Target, the HTH crp-type domain-containing protein from Oceanisphaera avium: MDMPNLNSEPKLIANQLWGAMPHRVRQRLAPFLKRVPLTSGTELTEAGKKCCFVYFPTHGQVTIFYVMSPKYEVVIASVGKEGIVGACTLVEGPVFKLRSLVNVSGSAYRLPSSLLKTELVQNTQLQSVFLSYLHQRMLDASQMALCNRFHTIEQQLSRFLLSVSTAAPAQHIFLTQELIAKNLGVRREGVTLAASKLQRLGVICYHRGHIHILNREHLSQCACECDFDASLPI

Starting nanobody, numbered sequentially along the chain: QVQLQESGGGLVQAGGSLRLSCAASGSVSGIKSVGWYRQAPGKQRELVAVIVREEAHYADSVKGRFTISRDNAKNTVYLQMDSLRPEDTAVYYCNAHTDRGLSGIYWGQGTQVTVSS

Computed backbone of the complex, before any changes:
């Protein structure tokens, strides 16, 4: 349920990164926000295409792929109400290797990236907010690399299914083994074996991309303890 | 490198109209957005309007009175300002963004708009 629009404050939207921005910046940018639906299966940004907008999701989930080629891509991030889609438009570099696909339907507020960039060059507090966010994203990607190196695919698959289930508790889980492999950064054959094992244990039922969690507590026991959104300083 | 040249400023009576132009030259193929900011004496520079691809966005203070448009053949962006008020008096700056991140932000030198009562 969306938050009501309040007259006495800058537009308050249910996105944590937006809410962390300085009050005066939010006042200046809020008139330029546009609410857009996030429809599962649609692309917000395409690899190799210029992107002129950033998106602040309020609910739903957007998957960020690093794309080597149409056949070879991997998920590097999932973005919900804690973050922003299209951050690549704010920096120089090979930003054209990223694409963004809506995984869980929801809603977002869209903003021309040029307006955010102009604020960033002028406001050190805003710079700190975005540097902290990007640092957390780097830590999340590092945790994924650690997980790939030291945890079994079964552990990673169990963690991933719990994460998807938590993000979309009312939605049917439909994920091909190829898409799961992209999300975990592993080979599809490994996903096939891990899914078969979880199914034999009675933890999940998997058929042609349709996934049912039969025993959530047991699934949690199979999962590694990696938590990309709640990484703590050590 | 992108160079921006504003024109069309001047003195006008309240209720009147002006059209500002921003001509872009140099490496113009990388421009992703063009907009107008203004700065009144003693105030901070504020966004007036921006055009991104074919989509226009306006500050609340100018909605319904100002129209931003683009002529891609001439690499020129226009700001049509109607129903001008004394509070619209400011230096108007053209701003362009390229795909080079924070290094790709360019400003014109500004053009004065003065609205007399």
């Amino acid at each position: 349920m969306d938050m009501p629009n309040l007259n006495s404050e800058p537009k308050l939207i249910a996105n944590q990164l937006w809410g962390a921005m300085p009050h005066r910046v939010r006042q200046r940018l809020a008139p330029f926000l546009k609410r857009v639906p996030l429809t599962s299966g649609t692309e917000l940004t395409e690899a190799g295409k210029k992107c002129c907008f950033v998106y602040f999701p309020t609910h739903g989930q957007v998957t960020i792929f690093y794309v080597m080629s149409p056949k070879y891509e991997v998920v590097i991030a999932s973005v919900g109400k804690e973050g922003i889609v299209g951050a690549c438009t704010l920096v120089e570099g090979p930003v054209f290797k990223l694409r963004s696909l809506v995984n869980v339907s929801g809603s977002a507020y869209r903003l021309p990236s040029s307006l955010l960039k102009t604020e960033l060059v002028q406001n050190t507090q805003l710079q700190s907010v975005f540097l902290s966010y990007l640092h957390q994203r780097m830590l999340d990607a590092s945790q994924m690399a650690l997980c790939n190196r030291f945890h079994t695919i079964e552990q990673q698959l169990s963690r991933f299914l719990l994460s998807v289930s938590t993000a979309a508790p009312a939605q049917h889980i439909f994920l091909t083994q190829e898409l799961i492999a992209k999300n975990l950064g592993v080979r599809r054959e490994g996903v096939t074996l891990a899914a078969s094992k979880l199914q034999r244990l009675g933890v999940i039922c998997y058929h042609r991309g349709h996934i049912h969690i039969l025993n959530r507590e047991h699934l949690s026991q199979c999962a590694c303890e990696c938590d990309f959104d709640a990484s703590l300083p050590i | 490198q992108v160079q921006l040249q504003e024109s069309g400023g001047g003195l006008v009576q309240a209720g009147g109209s002006l059209r500002l132009s921003c001509a872009a030259s140099g490496s113009v193929s990388g421009i992703k957005s063009v907009g107008w900011y203004r700065q009144a004496p003693g105030k901070q520079r504020e966004l007036v309007a921006v055009i991104v691809r074919e989509e226009a966005h306006y500050a609340d203070s100018v909605k319904g009175r100002f129209t931003i448009s683009r002529d891609n053949a001439k690499n020129t962006v226009y700001l049509q300002m109607d129903s001008l008020r004394p509070e619209d008096t400011a230096v108007y700056y053209c701003n362009a963004h390229t795909d080079r991140g924070l290094s790709g932000i360019y400003w014109g030198q500004g053009t004065q708009v003065t609205v007399s009562s």

Nothing here comes from a lab measurement: every structure and outcome is a computed prediction.

## Candidate 1: Val50Ala/Glu55Asp

For Val50Ala/Glu55Asp, the predicted result is a large loss of binding relative to the starting design, our first baseline. There, binder Val50 grazes target Ser114 and Leu115, and binder Glu55 forms a salt bridge with target Arg110. The variant cannot be placed reliably on the target. Both side chains get shorter and may no longer reach their partners, but their effects can't be separated.

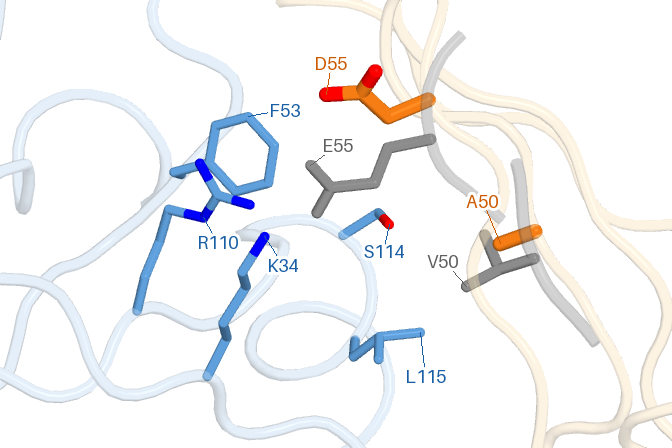
Val50Ala/Glu55Asp near target Arg110, Ser114 and Leu115, with old side chains in gray, new ones in orange and target residues in blue. Each close-up shows one of several predicted models, with close polar atoms joined by dashes; the text follows the consensus of the predictions, so the two can differ.

## Candidate 2: Ala59Leu/Asp99Gln

After Ala59Leu/Asp99Gln, modelled binding moves sharply downward. In the baseline, binder Ala59 just brushes target Phe32, while Asp99 in CDR3 pairs with the positive charge of target Lys50. No dependable complex emerges for the variant. Neutral glutamine cannot keep that salt bridge, though the bulkier leucine could also be responsible.

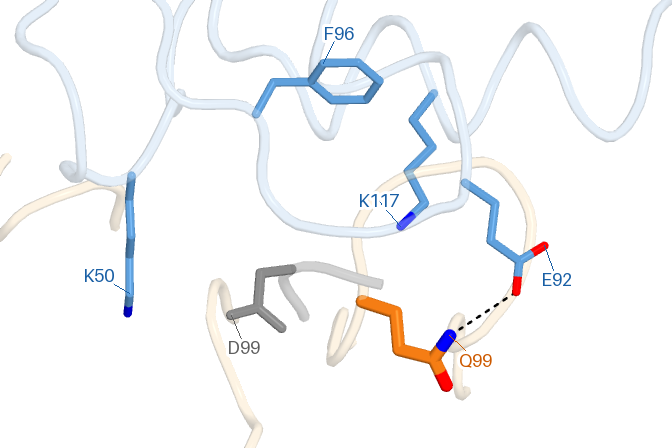
Asp99Gln with target Lys50, Glu92, Phe96 and Lys117.

## Candidate 3: Ala59Ile/Asp99Gln

In the Ala59Ile/Asp99Gln variant, predicted recognition of the target is far poorer than in the baseline. Again there is no trustworthy pose. Losing the charge pair with target Lys50 is a suspect shared with the previous candidate, but both also enlarge binder residue 59 beside target Phe32.

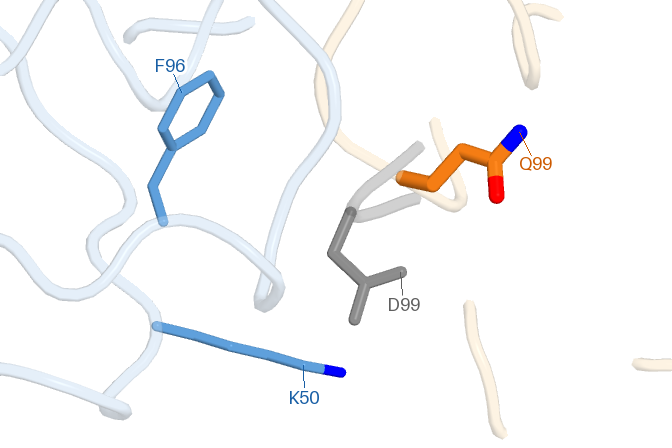
Asp99Gln with target Lys50 and Phe96.

## Candidate 4: Tyr58Leu/Ile105Met

After Tyr58Leu/Ile105Met, the computed affinity is higher. Binder residue 58 only skims target Phe32, whether tyrosine or leucine. The visible change is in CDR3: Ile105 rested against target Lys117, whereas Met105 lies against target Thr118 and Val121. The backbone of binder Gly101 also gains a hydrogen bond to target Lys117. Flexible, nonpolar methionine plausibly suits this helix surface, although it isn't tested alone. Both mutations enter the baseline.

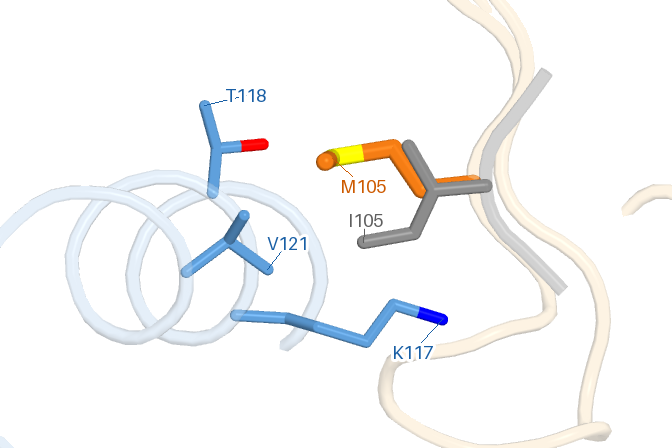
Ile105Met with target Lys117, Thr118 and Val121.

## Candidate 5: Asp99Ser/Ser103Glu

Following Asp99Ser/Ser103Glu, the nanobody is expected to bind much more weakly. In this baseline, binder Asp99 has only marginal contact with target Lys50, and binder Ser103 hydrogen-bonds to target Glu92. The variant's placement is uncertain. Glutamate at 103 would put two negative charges close together, and removing Asp99 may add to the cost.

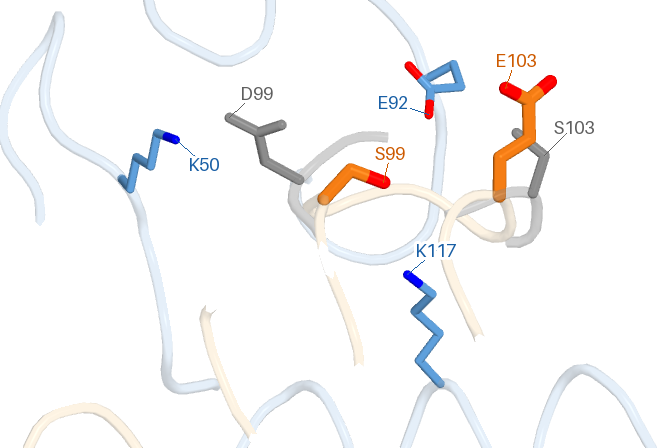
Asp99Ser/Ser103Glu with target Lys50, Glu92 and Lys117.

## Candidate 6: Gly101Glu

Against the baseline, Gly101Glu is predicted to make a far poorer binder. Binder Gly101 bonds to target Lys117 through its backbone, and with glutamate there, no convincing complex forms. The loop may need glycine's small size or backbone freedom, and nearby target Glu92 could also repel the added acid.

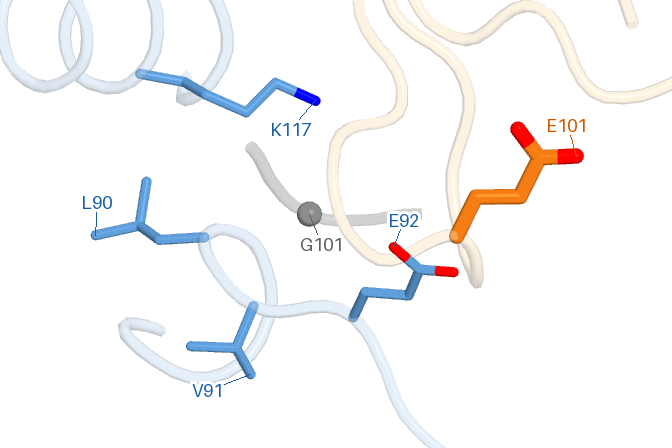
Gly101Glu laid onto the earlier design's pose, with target Leu90, Val91, Glu92 and Lys117.

## Candidate 7: Val50Leu

For Val50Leu, the predicted result is a gain in binding over the baseline. Binder Val50 in CDR2 sits against target Leu115; leucine keeps that contact and also reaches target Pro112. This single mutation earns the credit, probably because the longer side chain covers more of a hydrophobic patch. Leu50 is carried forward.

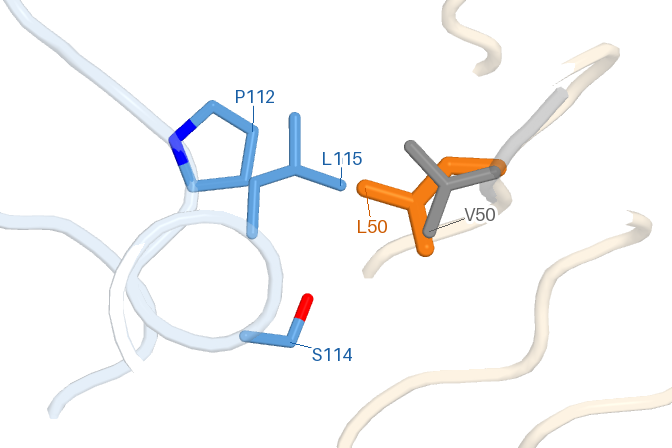
Val50Leu with target Pro112, Ser114 and Leu115.

## Candidate 8: Glu55Asp/Asp99Leu

With Glu55Asp/Asp99Leu, modelled binding drops far below the baseline. Beforehand, binder Glu55 pairs with target Arg110 and binder Asp99 leans on target Lys50; afterward, the pose is too uncertain to read. Aspartate may be too short for the first contact, and leucine offers no complementary charge for the second.

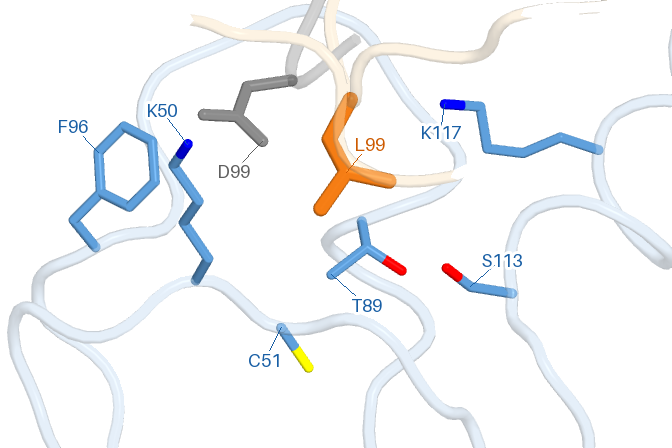
Asp99Leu laid onto the earlier design's pose, with target residues including Lys50, Phe96 and Lys117.

## Candidate 9: Ser33Gly/Leu102Ile

In the Ser33Gly/Leu102Ile variant, computed recognition is much poorer. Baseline Ser33 in CDR1 hydrogen-bonds to target Ser114, and Leu102 in CDR3 nestles against target Lys117 and Val121. Glycine removes the hydroxyl, while isoleucine branches closer to the backbone and may fit the helix less well. With no reliable pose, either explanation remains open.

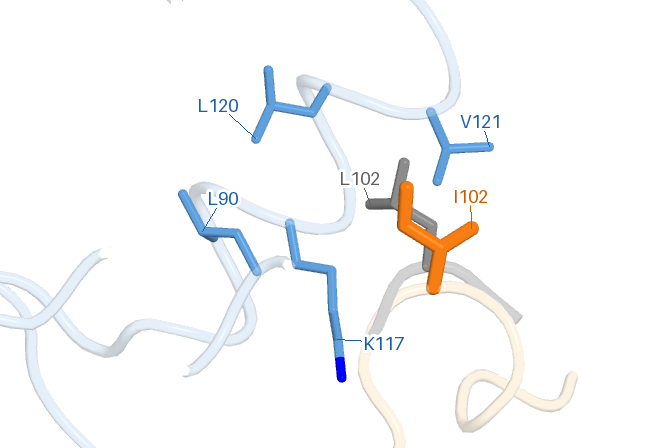
Leu102Ile with target Leu90, Lys117, Leu120 and Val121.

## Candidate 10: Gly30Arg/Val52Asn

After Gly30Arg/Val52Asn, predicted affinity is much lower. Binder residue 30 makes no consistent contact in either form. Binder Val52 covers target Cys52 and Phe53, but asparagine only grazes target Cys52 and Pro112, and binder Lys32 loses its contact with that cysteine. Binder Glu54 and Glu55 pick up contacts on the patch, evidently without compensating. A polar amide seems a poor match for this nonpolar surface, though the arginine may contribute.

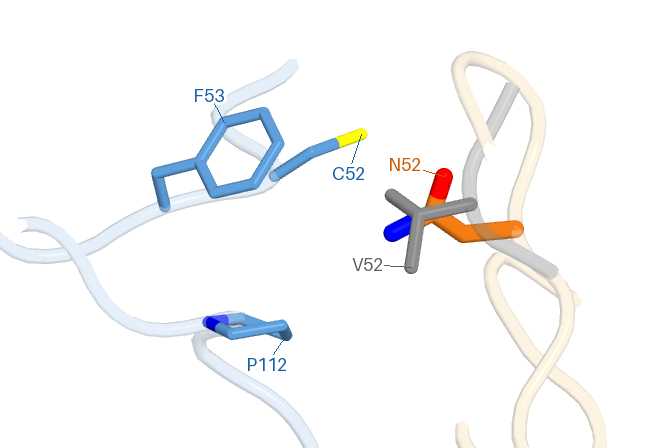
Val52Asn with target Cys52, Phe53 and Pro112.

## Candidate 11: Arg53Glu/Ala59Val

Following Arg53Glu/Ala59Val, the nanobody is predicted to bind far more weakly. Binder residue 53 still touches target Cys52 but loses its hydrogen bond to the backbone of target Lys50, plausibly because glutamate lacks arginine's donor groups. Binder Val59 makes fuller contact with target Phe32. Meanwhile, in CDR3, His97 stops packing against target Thr118 and Gly101 loses its bond to target Lys117, suggesting a wider disturbance.

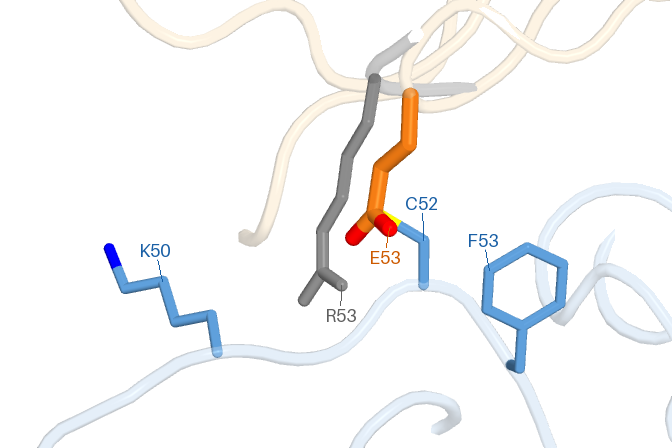
Arg53Glu with target Lys50, Cys52 and Phe53.

## Candidate 12: Glu55Tyr

Against the baseline, Glu55Tyr is predicted to leave a much poorer binder. Tyrosine cannot reproduce the salt bridge to target Arg110, and the variant finds no well-defined pose. This mutation isolates binder position 55. Together with the aspartate candidates, it suggests that both charge and reach matter here.

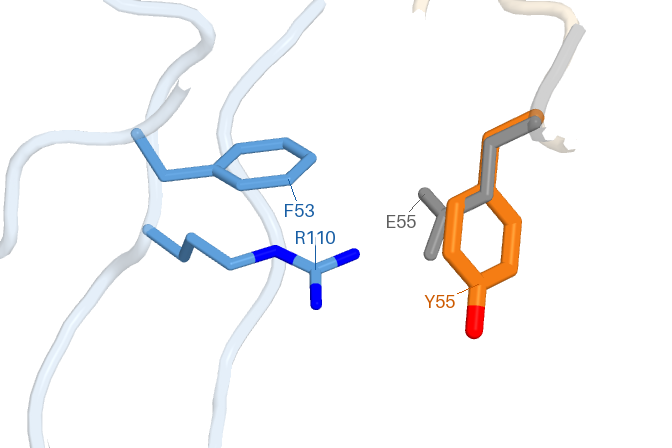
Glu55Tyr with target Phe53 and Arg110.

## Candidate 13: Lys32Asp/Ser103Arg

For Lys32Asp/Ser103Arg, the computed result is a gain in binding. Binder Lys32 hydrogen-bonded to the backbone of target Cys51 and touched target Cys52, but sat near the positive charge of target Lys117. Asp32 lies against target Lys50 and Cys52, so the reversal probably relieves repulsion in a basic region.

Binder Arg103 only brushes target Glu92, giving up serine's hydrogen bond, and binder Gly101 loses its bond to target Lys117. Arginine could still help through longer-range attraction, so neither mutation gets sole credit. Both join the baseline.

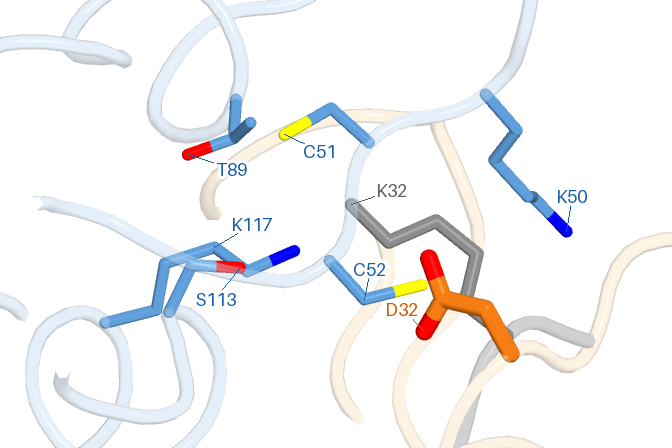
Lys32Asp with target residues including Lys50, Cys51, Cys52 and Lys117.

## Candidate 14: Glu55Gln/Asn95Thr

After Glu55Gln/Asn95Thr, modelled binding falls steeply. No credible complex remains to inspect. Glutamine keeps the length of binder Glu55 but lacks the charge that pairs with target Arg110, which fits the earlier results there. Binder Asn95 has only a glancing contact with target Thr118, though replacing it could alter the base of CDR3.

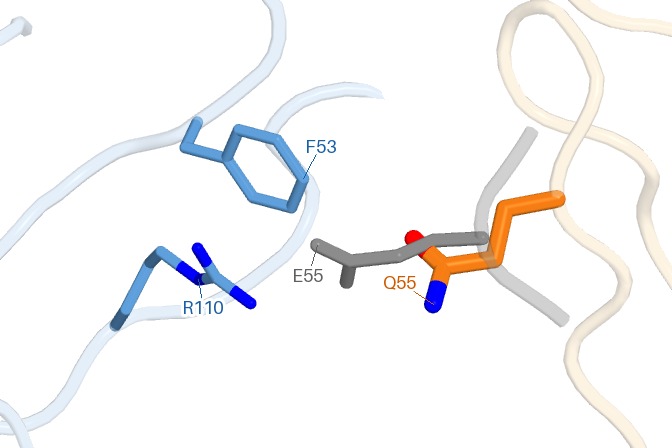
Glu55Gln with target Phe53 and Arg110.

## Candidate 15: Gly101Phe

In the Gly101Phe variant, predicted recognition is far poorer than in the baseline. Binder Gly101 lightly touches target Thr89, Leu90, Val91, Glu92 and Lys117. Phenylalanine yields no reliable placement, probably because this enclosed spot has little room for a ring.

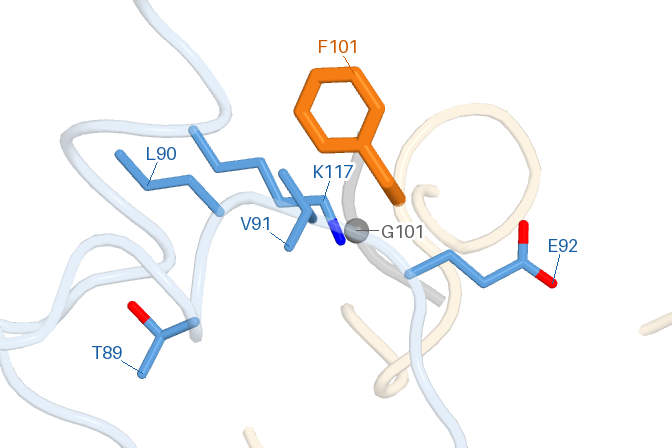
Gly101Phe with target Thr89, Leu90, Val91, Glu92 and Lys117.

## Candidate 16: Gly101Gln

After Gly101Gln, computed affinity is much lower. Glutamine settles against target Glu92, and binder Asp99 gains contact with target Lys50. However, binder His97 loses its hydrogen bond to the backbone of target Ser114, and binder Leu102 comes away from target Lys117 and Leu120. Accommodating a side chain appears to unseat the neighboring loop residues. Acidic, aromatic and neutral polar replacements all fare badly, pointing to space or backbone shape as the constraint.

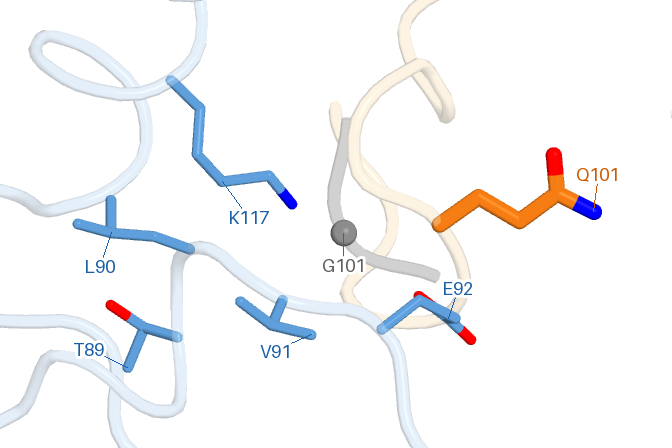
Gly101Gln with target Thr89, Leu90, Val91, Glu92 and Lys117.

## Candidate 17: Gly30Pro/Leu58Trp

Following Gly30Pro/Leu58Trp, the nanobody is expected to bind more weakly. In this baseline, the backbone of binder Gly30 hydrogen-bonds to target Lys50. Proline merely grazes that lysine, perhaps because its ring restricts the loop. Binder Trp58 touches target Phe32 as lightly as leucine did, and binder Thr98 loses its backbone bond to target Lys117. Neither mutation is kept.

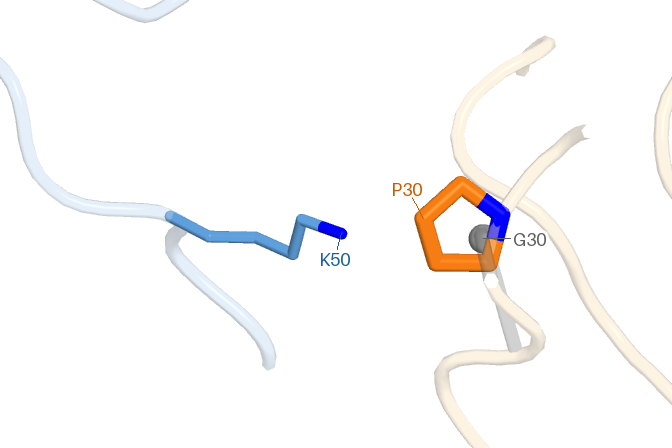
Gly30Pro with target Lys50.

## The final design and what the target wants

The best design is candidate 13, which carries Lys32Asp/Val50Leu/Tyr58Leu/Ser103Arg/Ile105Met. It is predicted to bind far better than the start, with moderate confidence in the modelled interface.

Final sequence: QVQLQESGGGLVQAGGSLRLSCAASGSVSGIDSVGWYRQAPGKQRELVALIVREEAHLADSVKGRFTISRDNAKNTVYLQMDSLRPEDTAVYYCNAHTDRGLRGMYWGQGTQVTVSS

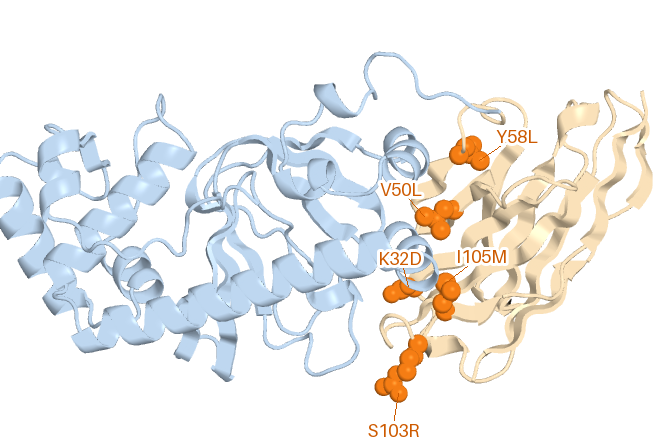
The whole final complex, with the target pale blue, the binder pale orange and side chains that differ from the start as orange spheres.

The predictions favor nonpolar side chains over the target's hydrophobic patches. Binder Leu47 and Leu50 cover target Phe32, Pro112 and Leu115, and binder Val52 covers target Cys52 and Phe53. Binder Leu102 and Met105 follow the target helix from Lys117 to Val121.

Around these patches, they favor complementary charges: binder Glu55 against target Arg110, binder Arg100 against target Glu92, and probably an acid at binder position 32 near the target's lysines. Binder Ser33, Arg53 and His97 supply hydrogen bonds, as do the backbones of Gly30 and Thr98. Binder Leu47, His97, Thr98 and Arg100 are never mutated, so their roles rest on modelled contacts alone.

The clearest things to avoid in the binder are a bulky side chain at 101 and the loss of glutamate at 55. Paired mutations also argue, less directly, against a polar residue at 52, an acid at 53 or 103, and replacing Asp99, although its contacts don't fully explain that sensitivity.